# Shaping a nanobody against RnpM

The target is RnpM, the RNase P modulator of Pseudoramibacter alactolyticus.

Target sequence: MMKKIPMRTCIACKEKQPKKDLIRIVYNETEGLTYDLTGKKNGRGAYICQNLQCLDKLKKETIQSALKQSIGNEAFDQLIVALRKEIQPM

Starting nanobody: EVQLVESGGGLVRAGGSLRLSCAASLRFSTEPGQKFGWFRQDPGKEREFVAAILVTGSVTSYPDSVKGRFTISKDNARNAVYLQMNNLKPEDTAVYYCAVRVYNPYTGDHTYYWGQGTQVTVSS

Structure prediction before any mutation:
């Protein structure tokens, strides 16, 4: 039987993409709010496209809803900085 | 330890096409975050980003200066990345470098490896 490619919805643009084309956002008590390239960090995951357009649209409230977790402004700002650096083409 | 070898550069008239190849010594990884890209550089200037591709997926990126004219692609079986350059202009003249950005999942750091470059010259 042919395998299906795992698909996830980007929380910014709401489009479905192959999971491997997205970046996972996660919250856990050990690392706080962070992104996860490995897929192995603990916690509920939310996904975003690897482009600056989607990153610029991303709002704290969207992350809070997707992760079912209250997110502080500082944690959100730090995540945006980290994601912007990761999403750079190179 | 990672070696990248570019080929396919040369002299071409404006409006022409070239296809650059980059052979990697390392098998393409299924590790997330690994990216291949092409950069170009005129003497005395900073390297300019030209194209990138996410190796484990299909996400590509281009600056406006080459969008619609250049296409990056990969061939996992050959451990190769290509840059198809169409409708070439004199301002595309440069040394073109292949690069890979490798993600270390244990440290979270990225390491860049560069090829030695291949010359592309576009005559008027």
């Amino acid at each position: 039987m042919m395998k299906k490619i795992p698909m996830r919805t980007c929380i910014a643009c709401k489009e479905k993409q192959p999971k491997k084309d997205l970046i996972r956002i996660v919250y856990n008590e050990t690392e706080g709010l962070t992104y996860d390239l490995t897929g192995k960090k603990n916690g509920r995951g939310a996904y975003i496209c690897q482009n600056l357009q989607c990153l610029d649209k991303l709002k704290k409230e969207t992350i809070q809803s997707a992760l079912k977790q209250s997110i502080g402004n500082e944690a959100f700002d730090q995540l945006i900085v980290a994601l912007r650096k990761e999403i750079q083409p190179m | 330890e990672v070696q990248l070898v570019e080929s396919g550069g040369g002299l071409v008239r404006a409006g022409g096409s070239l296809r650059l190849s980059c052979a990697a010594s390392l098998r393409f990884s299924t590790e997330p975050g690994q990216k291949f890209g092409w950069f170009r550089q005129d003497p005395g200037k900073e390297r300019e980003f030209v194209a990138a591709i996410l190796v484990t997926g299909s996400v590509t990126s281009y600056p406006d200066s080459v969008k619609g004219r250049f296409t990056i692609s990969k061939d996992n079986a050959r451990n190769a990345v290509y840059l198809q350059m169409n409708n070439l202009k004199p301002e595309d003249t440069a040394v073109y470098y292949c690069a890979v950005r490798v993600y270390n999942p244990y440290t979270g750091d990225h390491t860049y490896y560069w090829g030695q470059g291949t010359q592309v010259t576009v005559s008027s």

The site centres on the target's C-terminal end, where a helix carrying E86 runs into the tail Q88, P89 and M90. The nanobody meets this stretch with all three binding loops (CDRs) and two framework phenylalanines. CDR2 also reaches target D21, while CDR1 and CDR3 touch target L37.

Numbering is sequential along each chain, and residues belong to the nanobody unless called the target's. All structures and binding effects here are computed, not measured. Each step modifies the baseline, the best design so far, and is compared with it.

## 1. What do F36Y, V59S, Y103L and Y112D do across the CDRs?

Predicted affinity falls. In CDR3, L103 loses the tyrosine's packing against target L37, and D112 drops a hydrogen bond to the backbone of target M90. In CDR2, S59 trades packing for a backbone hydrogen bond to target D21. Lost nonpolar contact may be the cost, but no single substitution can be blamed.

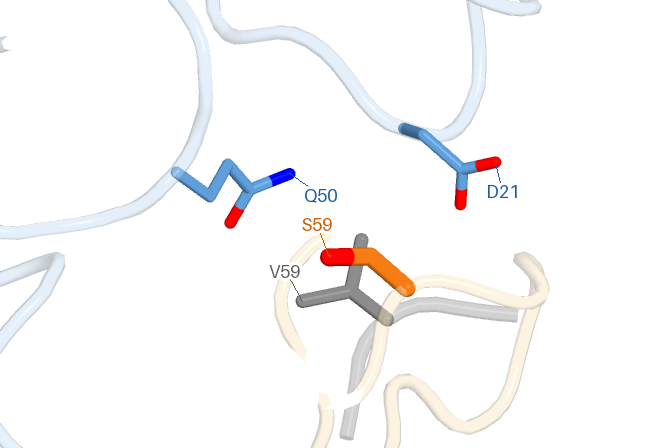
V59S is shown with the old side chain gray, the new one orange, and target D21 and Q50 blue. Dashes in these pictures mark polar contacts in a single prediction; the description keeps to bonds found in a majority of the models.

## 2. How do G33M in CDR1 and Y103M in CDR3 fare?

The pair is predicted to destabilize the complex. M103 still lies against target L37, but P32 loses that contact and M33 finds no lasting partner. Replacing a flexible glycine may disturb CDR1.

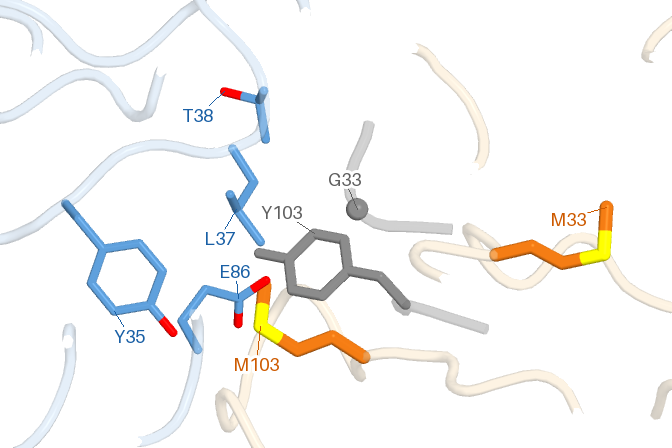
Y103M and G33M appear with target Y35, L37, T38 and E86.

## 3. What follows from P32R in CDR1 and L54Y in CDR2?

Predicted affinity drops. Y54 gains packing and hydrogen bonds with target Q50 and E86, while R32 gives up the proline's contact with target L37. A rigid, nonpolar ring beside that leucine may be worth more than the new bonds.

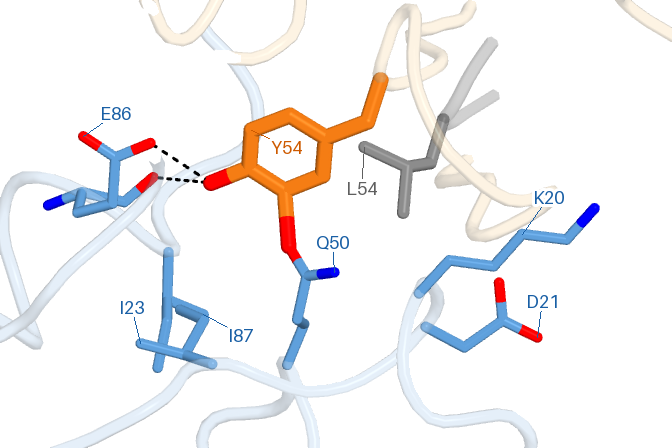
L54Y is shown among target K20, D21, Q50 and E86.

## 4. What happens with F36A and G37R in CDR1?

The modelled complex is less stable. Both original residues only graze target M90. R37 reaches target P89 and the backbone of target Q88, but K35 loses its bond to that backbone, and A52 and R101 lose their packing against target M90. The long arginine may crowd the tail.

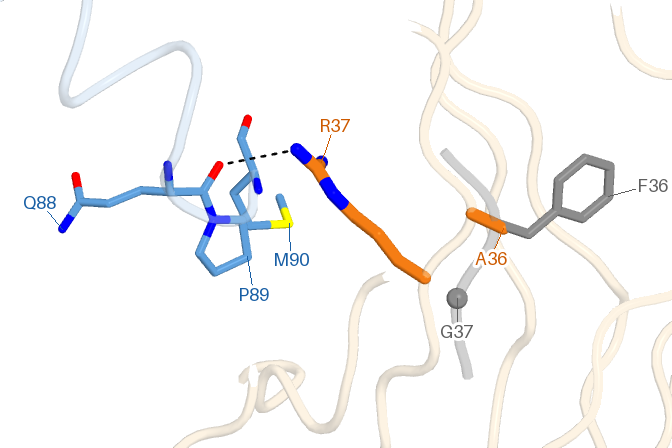
G37R and F36A appear beside target Q88, P89 and M90.

## 5. What does G108Y do in CDR3?

Predicted affinity is about the same, so the substitution is not kept. Neither glycine nor tyrosine holds a steady contact with the target in this setting.

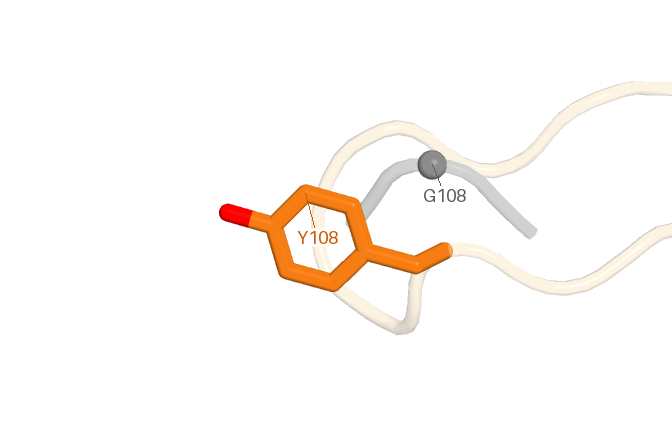
G108Y is shown with no target residue near enough to draw.

## 6. What does F36A do alone?

It is predicted to stabilize the complex and enters the baseline. Alanine, like phenylalanine, only brushes target M90, so contacts do not explain the gain. The result does point to G37R as the liability in step 4.

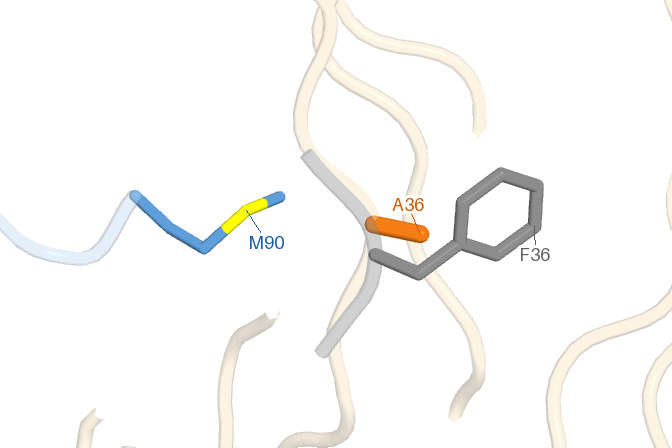
F36A is shown near target M90.

## 7. How do A52I, L54I and S61A in CDR2 combine with Y112F in CDR3?

Predicted affinity falls sharply. I52 and F112 keep their packing against the target's tail, and I54 meets target Q50. However, A61 loses the serine's contact with target P89, and P32 leaves target L37. Branched isoleucine may fit poorly at position 52, though its effect is not isolated.

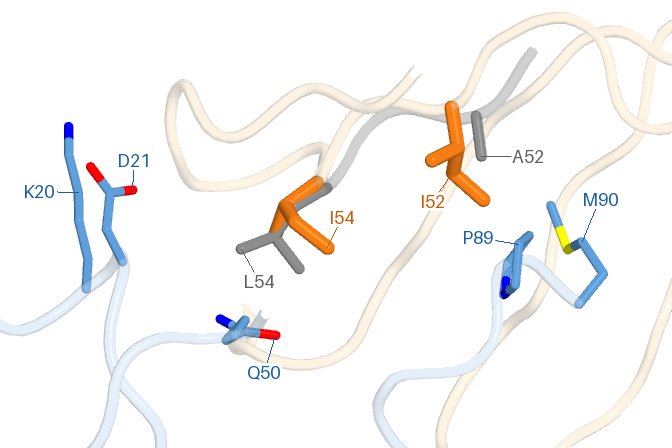
A52I and L54I appear with target K20, D21, Q50, P89 and M90.

## 8. What comes of pairing Y103H and G108Y in CDR3?

Predicted affinity rises, and both are carried forward. H103 keeps the contact with target L37 and adds target Y35. Position 108, previously free, now packs against target Y35 and hydrogen-bonds to target K41, while D109 gains a salt bridge with target K85. Since G108Y made no difference earlier, the smaller histidine ring may help the loop settle.

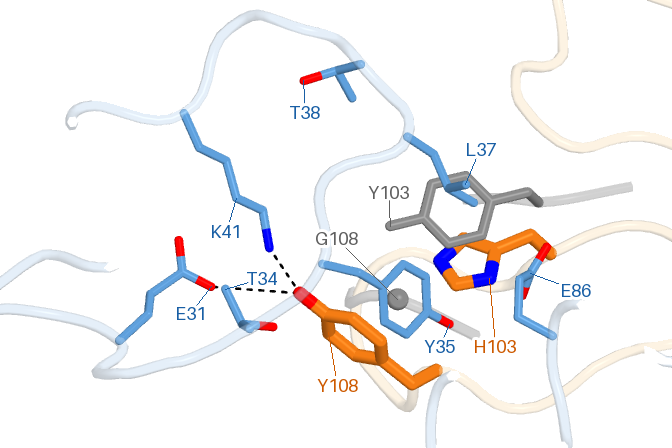
Y103H and G108Y are shown with target Y35, L37, K41 and their neighbours.

## 9. What do S29N, T56Q, S58T and V102I do together?

They are predicted to stabilize the complex, and all four join the baseline. In CDR2, T58 retains a hydroxyl and both kinds of hydrogen bond to target D21, while position 56 still only skims target K20. Positions 29 in CDR1 and 102 in CDR3 stay off the interface. Y108 gains a bond to the backbone of target Y35, and D109 loses its salt bridge. The source of the gain is unclear.

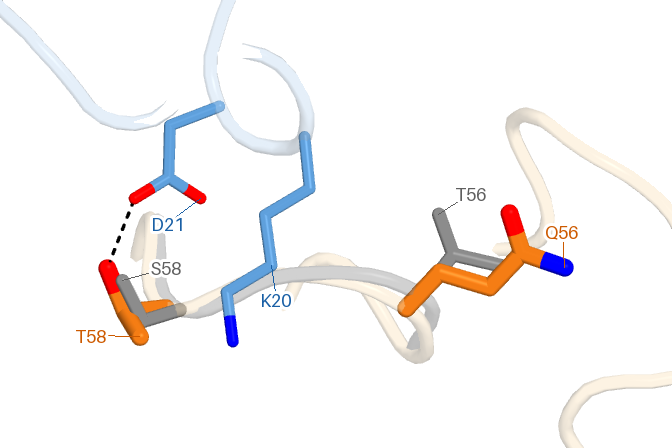
S58T and T56Q appear beside target K20 and D21.

## 10. What is the effect of G57A in CDR2?

This lowers predicted affinity. Alanine packs against target K20 and D21, which glycine scarcely touches, so added contact is not always a benefit. The position may need glycine's backbone freedom or its small size.

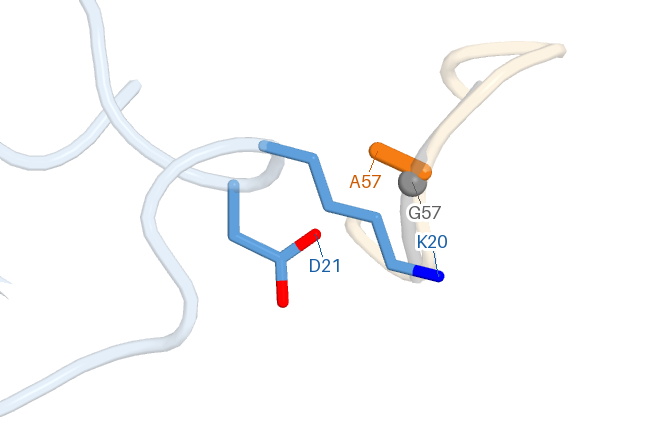
G57A is shown with target K20 and D21.

## 11. What does G57S do at the same position?

Serine is predicted to destabilize the complex. It packs against target K20 and D21 and hydrogen-bonds to the latter, but T58 loses its own backbone bond to that aspartate. With small polar and nonpolar side chains both disfavored, the loop seems to prefer glycine itself.

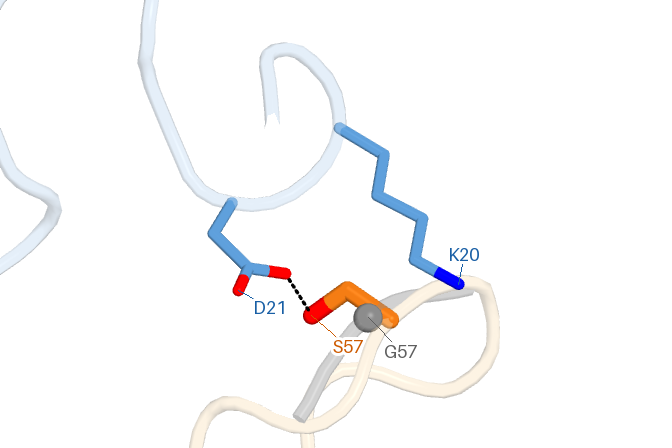
G57S is shown with target K20 and D21.

## 12. How do G37Y in CDR1 and H110Y in CDR3 fare?

The fall in predicted affinity is large. Y37 reaches target P89, and Y110 exchanges the histidine's contacts with target K85 and E86 for target L37. The nanobody shifts, and K35 loses its bonds to the backbone of target I87 and Q88. As in step 4, bulk at position 37 may displace the tail, though losing H110 could also matter.

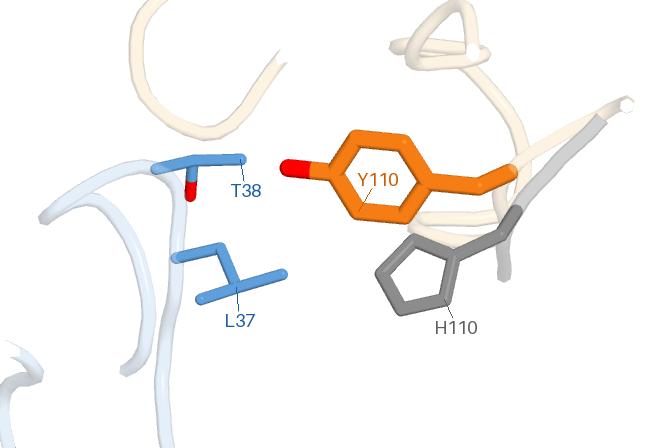
H110Y appears with target L37 and T38, with the old binder overlaid on the new pose.

## 13. What happens with Q56G in CDR2 and Y108G in CDR3?

Predicted affinity hardly moves, and the baseline stands. Position 56 remains marginal beside target K20. G108 loses the tyrosine's contacts with target Y35 and K41, and H103 also leaves target Y35. Those contacts may contribute little, or Q56G may offset their loss.

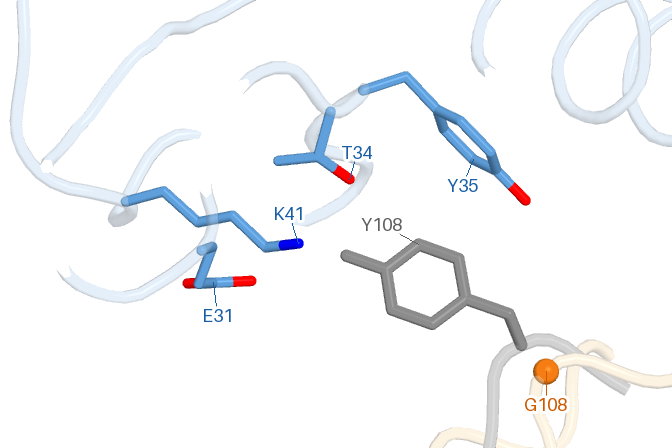
Y108G is shown with target E31, T34, Y35 and K41.

## 14. What do T30S in CDR1 and Q56R in CDR2 do?

Predicted stability is essentially unchanged, and neither is kept. Position 30 stays off the target, and arginine, like glutamine, only grazes target K20. Y112 gains a bond to the backbone of target M90 without evident benefit.

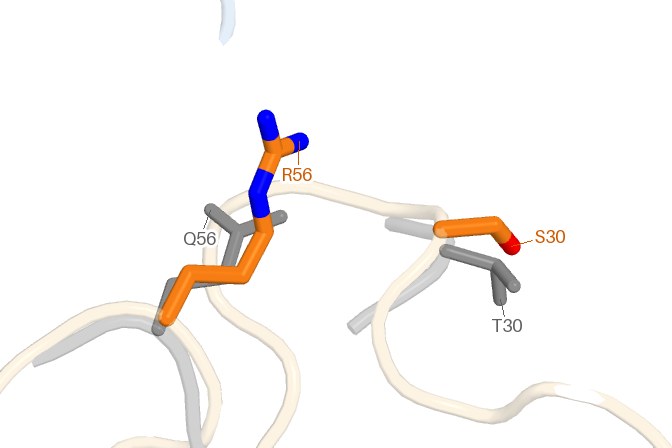
Q56R and T30S are shown with no target residue in drawing range.

## 15. What follows from G33S, G57R, A99F and Y108F across the CDRs?

They are predicted to destabilize the complex greatly. The variant cannot be placed reliably, so its contacts are unknown. In the baseline, G33, G57 and A99 lie at the edge of contact with target L37, K20 and M90 respectively. Larger residues may not fit, and arginine would put positive charge near a lysine.

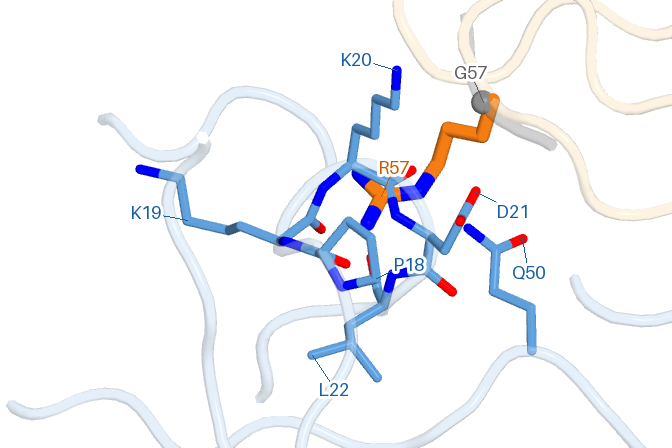
G57R appears near target K19, K20 and D21, with the variant overlaid on the earlier pose.

## 16. How do Q34L in CDR1 and Y106V in CDR3 fare?

Predicted affinity rises, and both enter the baseline. Neither position holds a steady target contact before or after, so the effect is probably indirect, perhaps through loop shape. P32 gains packing against target T38, R101 bonds to the backbone of target Q88, and the P105 backbone bonds to target K41. H103 loses a bond to target E86.

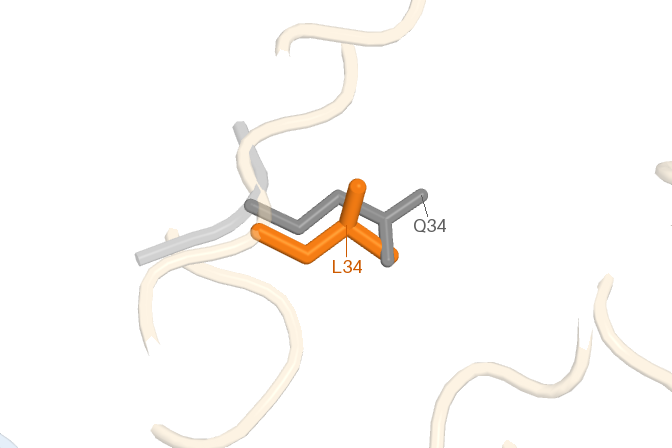
Q34L is shown with no target residue close enough to draw.

## 17. What comes of V59Y in CDR2 with Y108L in CDR3?

Predicted affinity stays level, so the baseline is retained. Y59 keeps valine's packing against target D21, bonds to its backbone and reaches target Q50. L108 still meets target Y35 but loses the tyrosine's hydrogen bonds, including those to target E31, T34 and K41. Gains and losses may cancel, or both may be small.

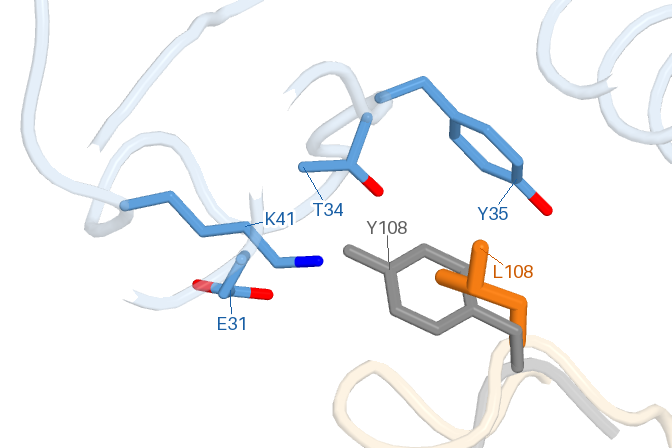
Y108L is shown with target E31, T34, Y35 and K41.

## 18. What do G57L in CDR2 and Y108N in CDR3 do?

Together they reduce predicted affinity. L57 rests against target K20, and T58 loses its hydrogen bonds to target D21. The shorter N108 keeps target T34 and Y35 but loses target E31 and K41. Steps 10 and 11 make G57L the likelier cause.

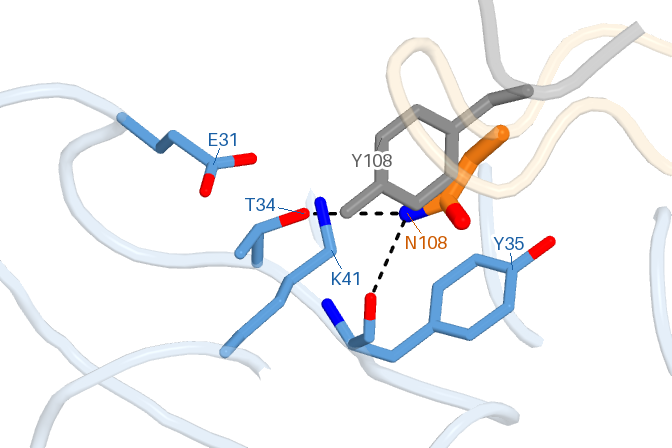
Y108N is shown with target E31, T34, Y35 and K41.

## 19. How do L54Y and G57Y in CDR2 combine with R101G and H103S in CDR3?

Predicted affinity falls steeply. No dependable arrangement emerges, so new contacts cannot be read. The substitutions remove the arginine that pairs with target E86 and the histidine that meets target Y35 and L37, while adding bulk near target K20. Any of these could contribute.

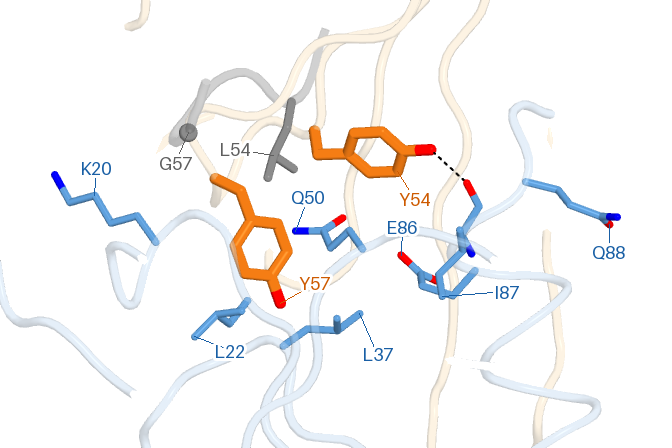
L54Y and G57Y appear with target residues including K20, Q50 and E86.

## The resulting design

The best design comes from step 16, with predicted affinity far above the start. It carries S29N, Q34L, F36A, T56Q, S58T, V102I, Y103H, Y106V and G108Y.

Final nanobody: EVQLVESGGGLVRAGGSLRLSCAASLRFNTEPGLKAGWFRQDPGKEREFVAAILVQGTVTSYPDSVKGRFTISKDNARNAVYLQMNNLKPEDTAVYYCAVRIHNPVTYDHTYYWGQGTQVTVSS

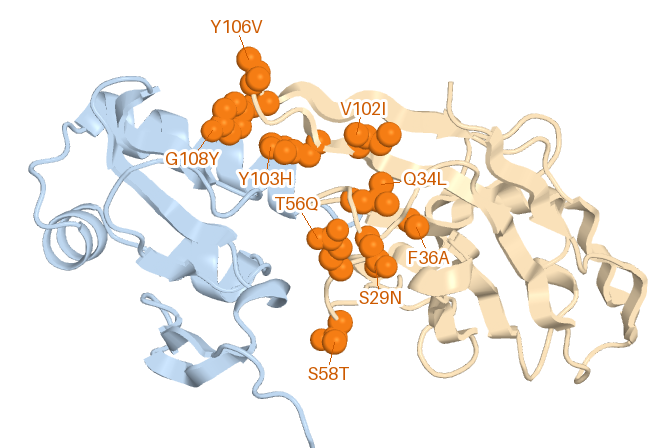
The final complex shows the target in pale blue, the binder in pale orange and the changed side chains as orange spheres.

## What RnpM wants from a binder

The predictions favor a close fit around the target's C-terminal end. Aromatic F39, F49 and Y112, with small A52 and S61, surround target P89 and M90. Long, positively charged K35 and R101 hydrogen-bond to the nearby target backbone, while R101 and H110 engage acidic target E86.

Beside this core, they favor a small hydroxyl residue at position 58 for target D21, glycine at 57, and proline at 32 against target L37. Histidine at 103 with tyrosine at 108 extends the interface to target Y35, although position 108 appears tolerant. Residues with little direct contact also matter, as alanine at 36 shows.

The predictions argue most clearly against replacing G57. Combined substitutions also suggest avoiding bulk at positions 33, 37 and 52, and the loss of P32, R101 or H110. New contacts that displace existing bonds to target D21 or the tail's backbone tend to accompany lower predicted affinity.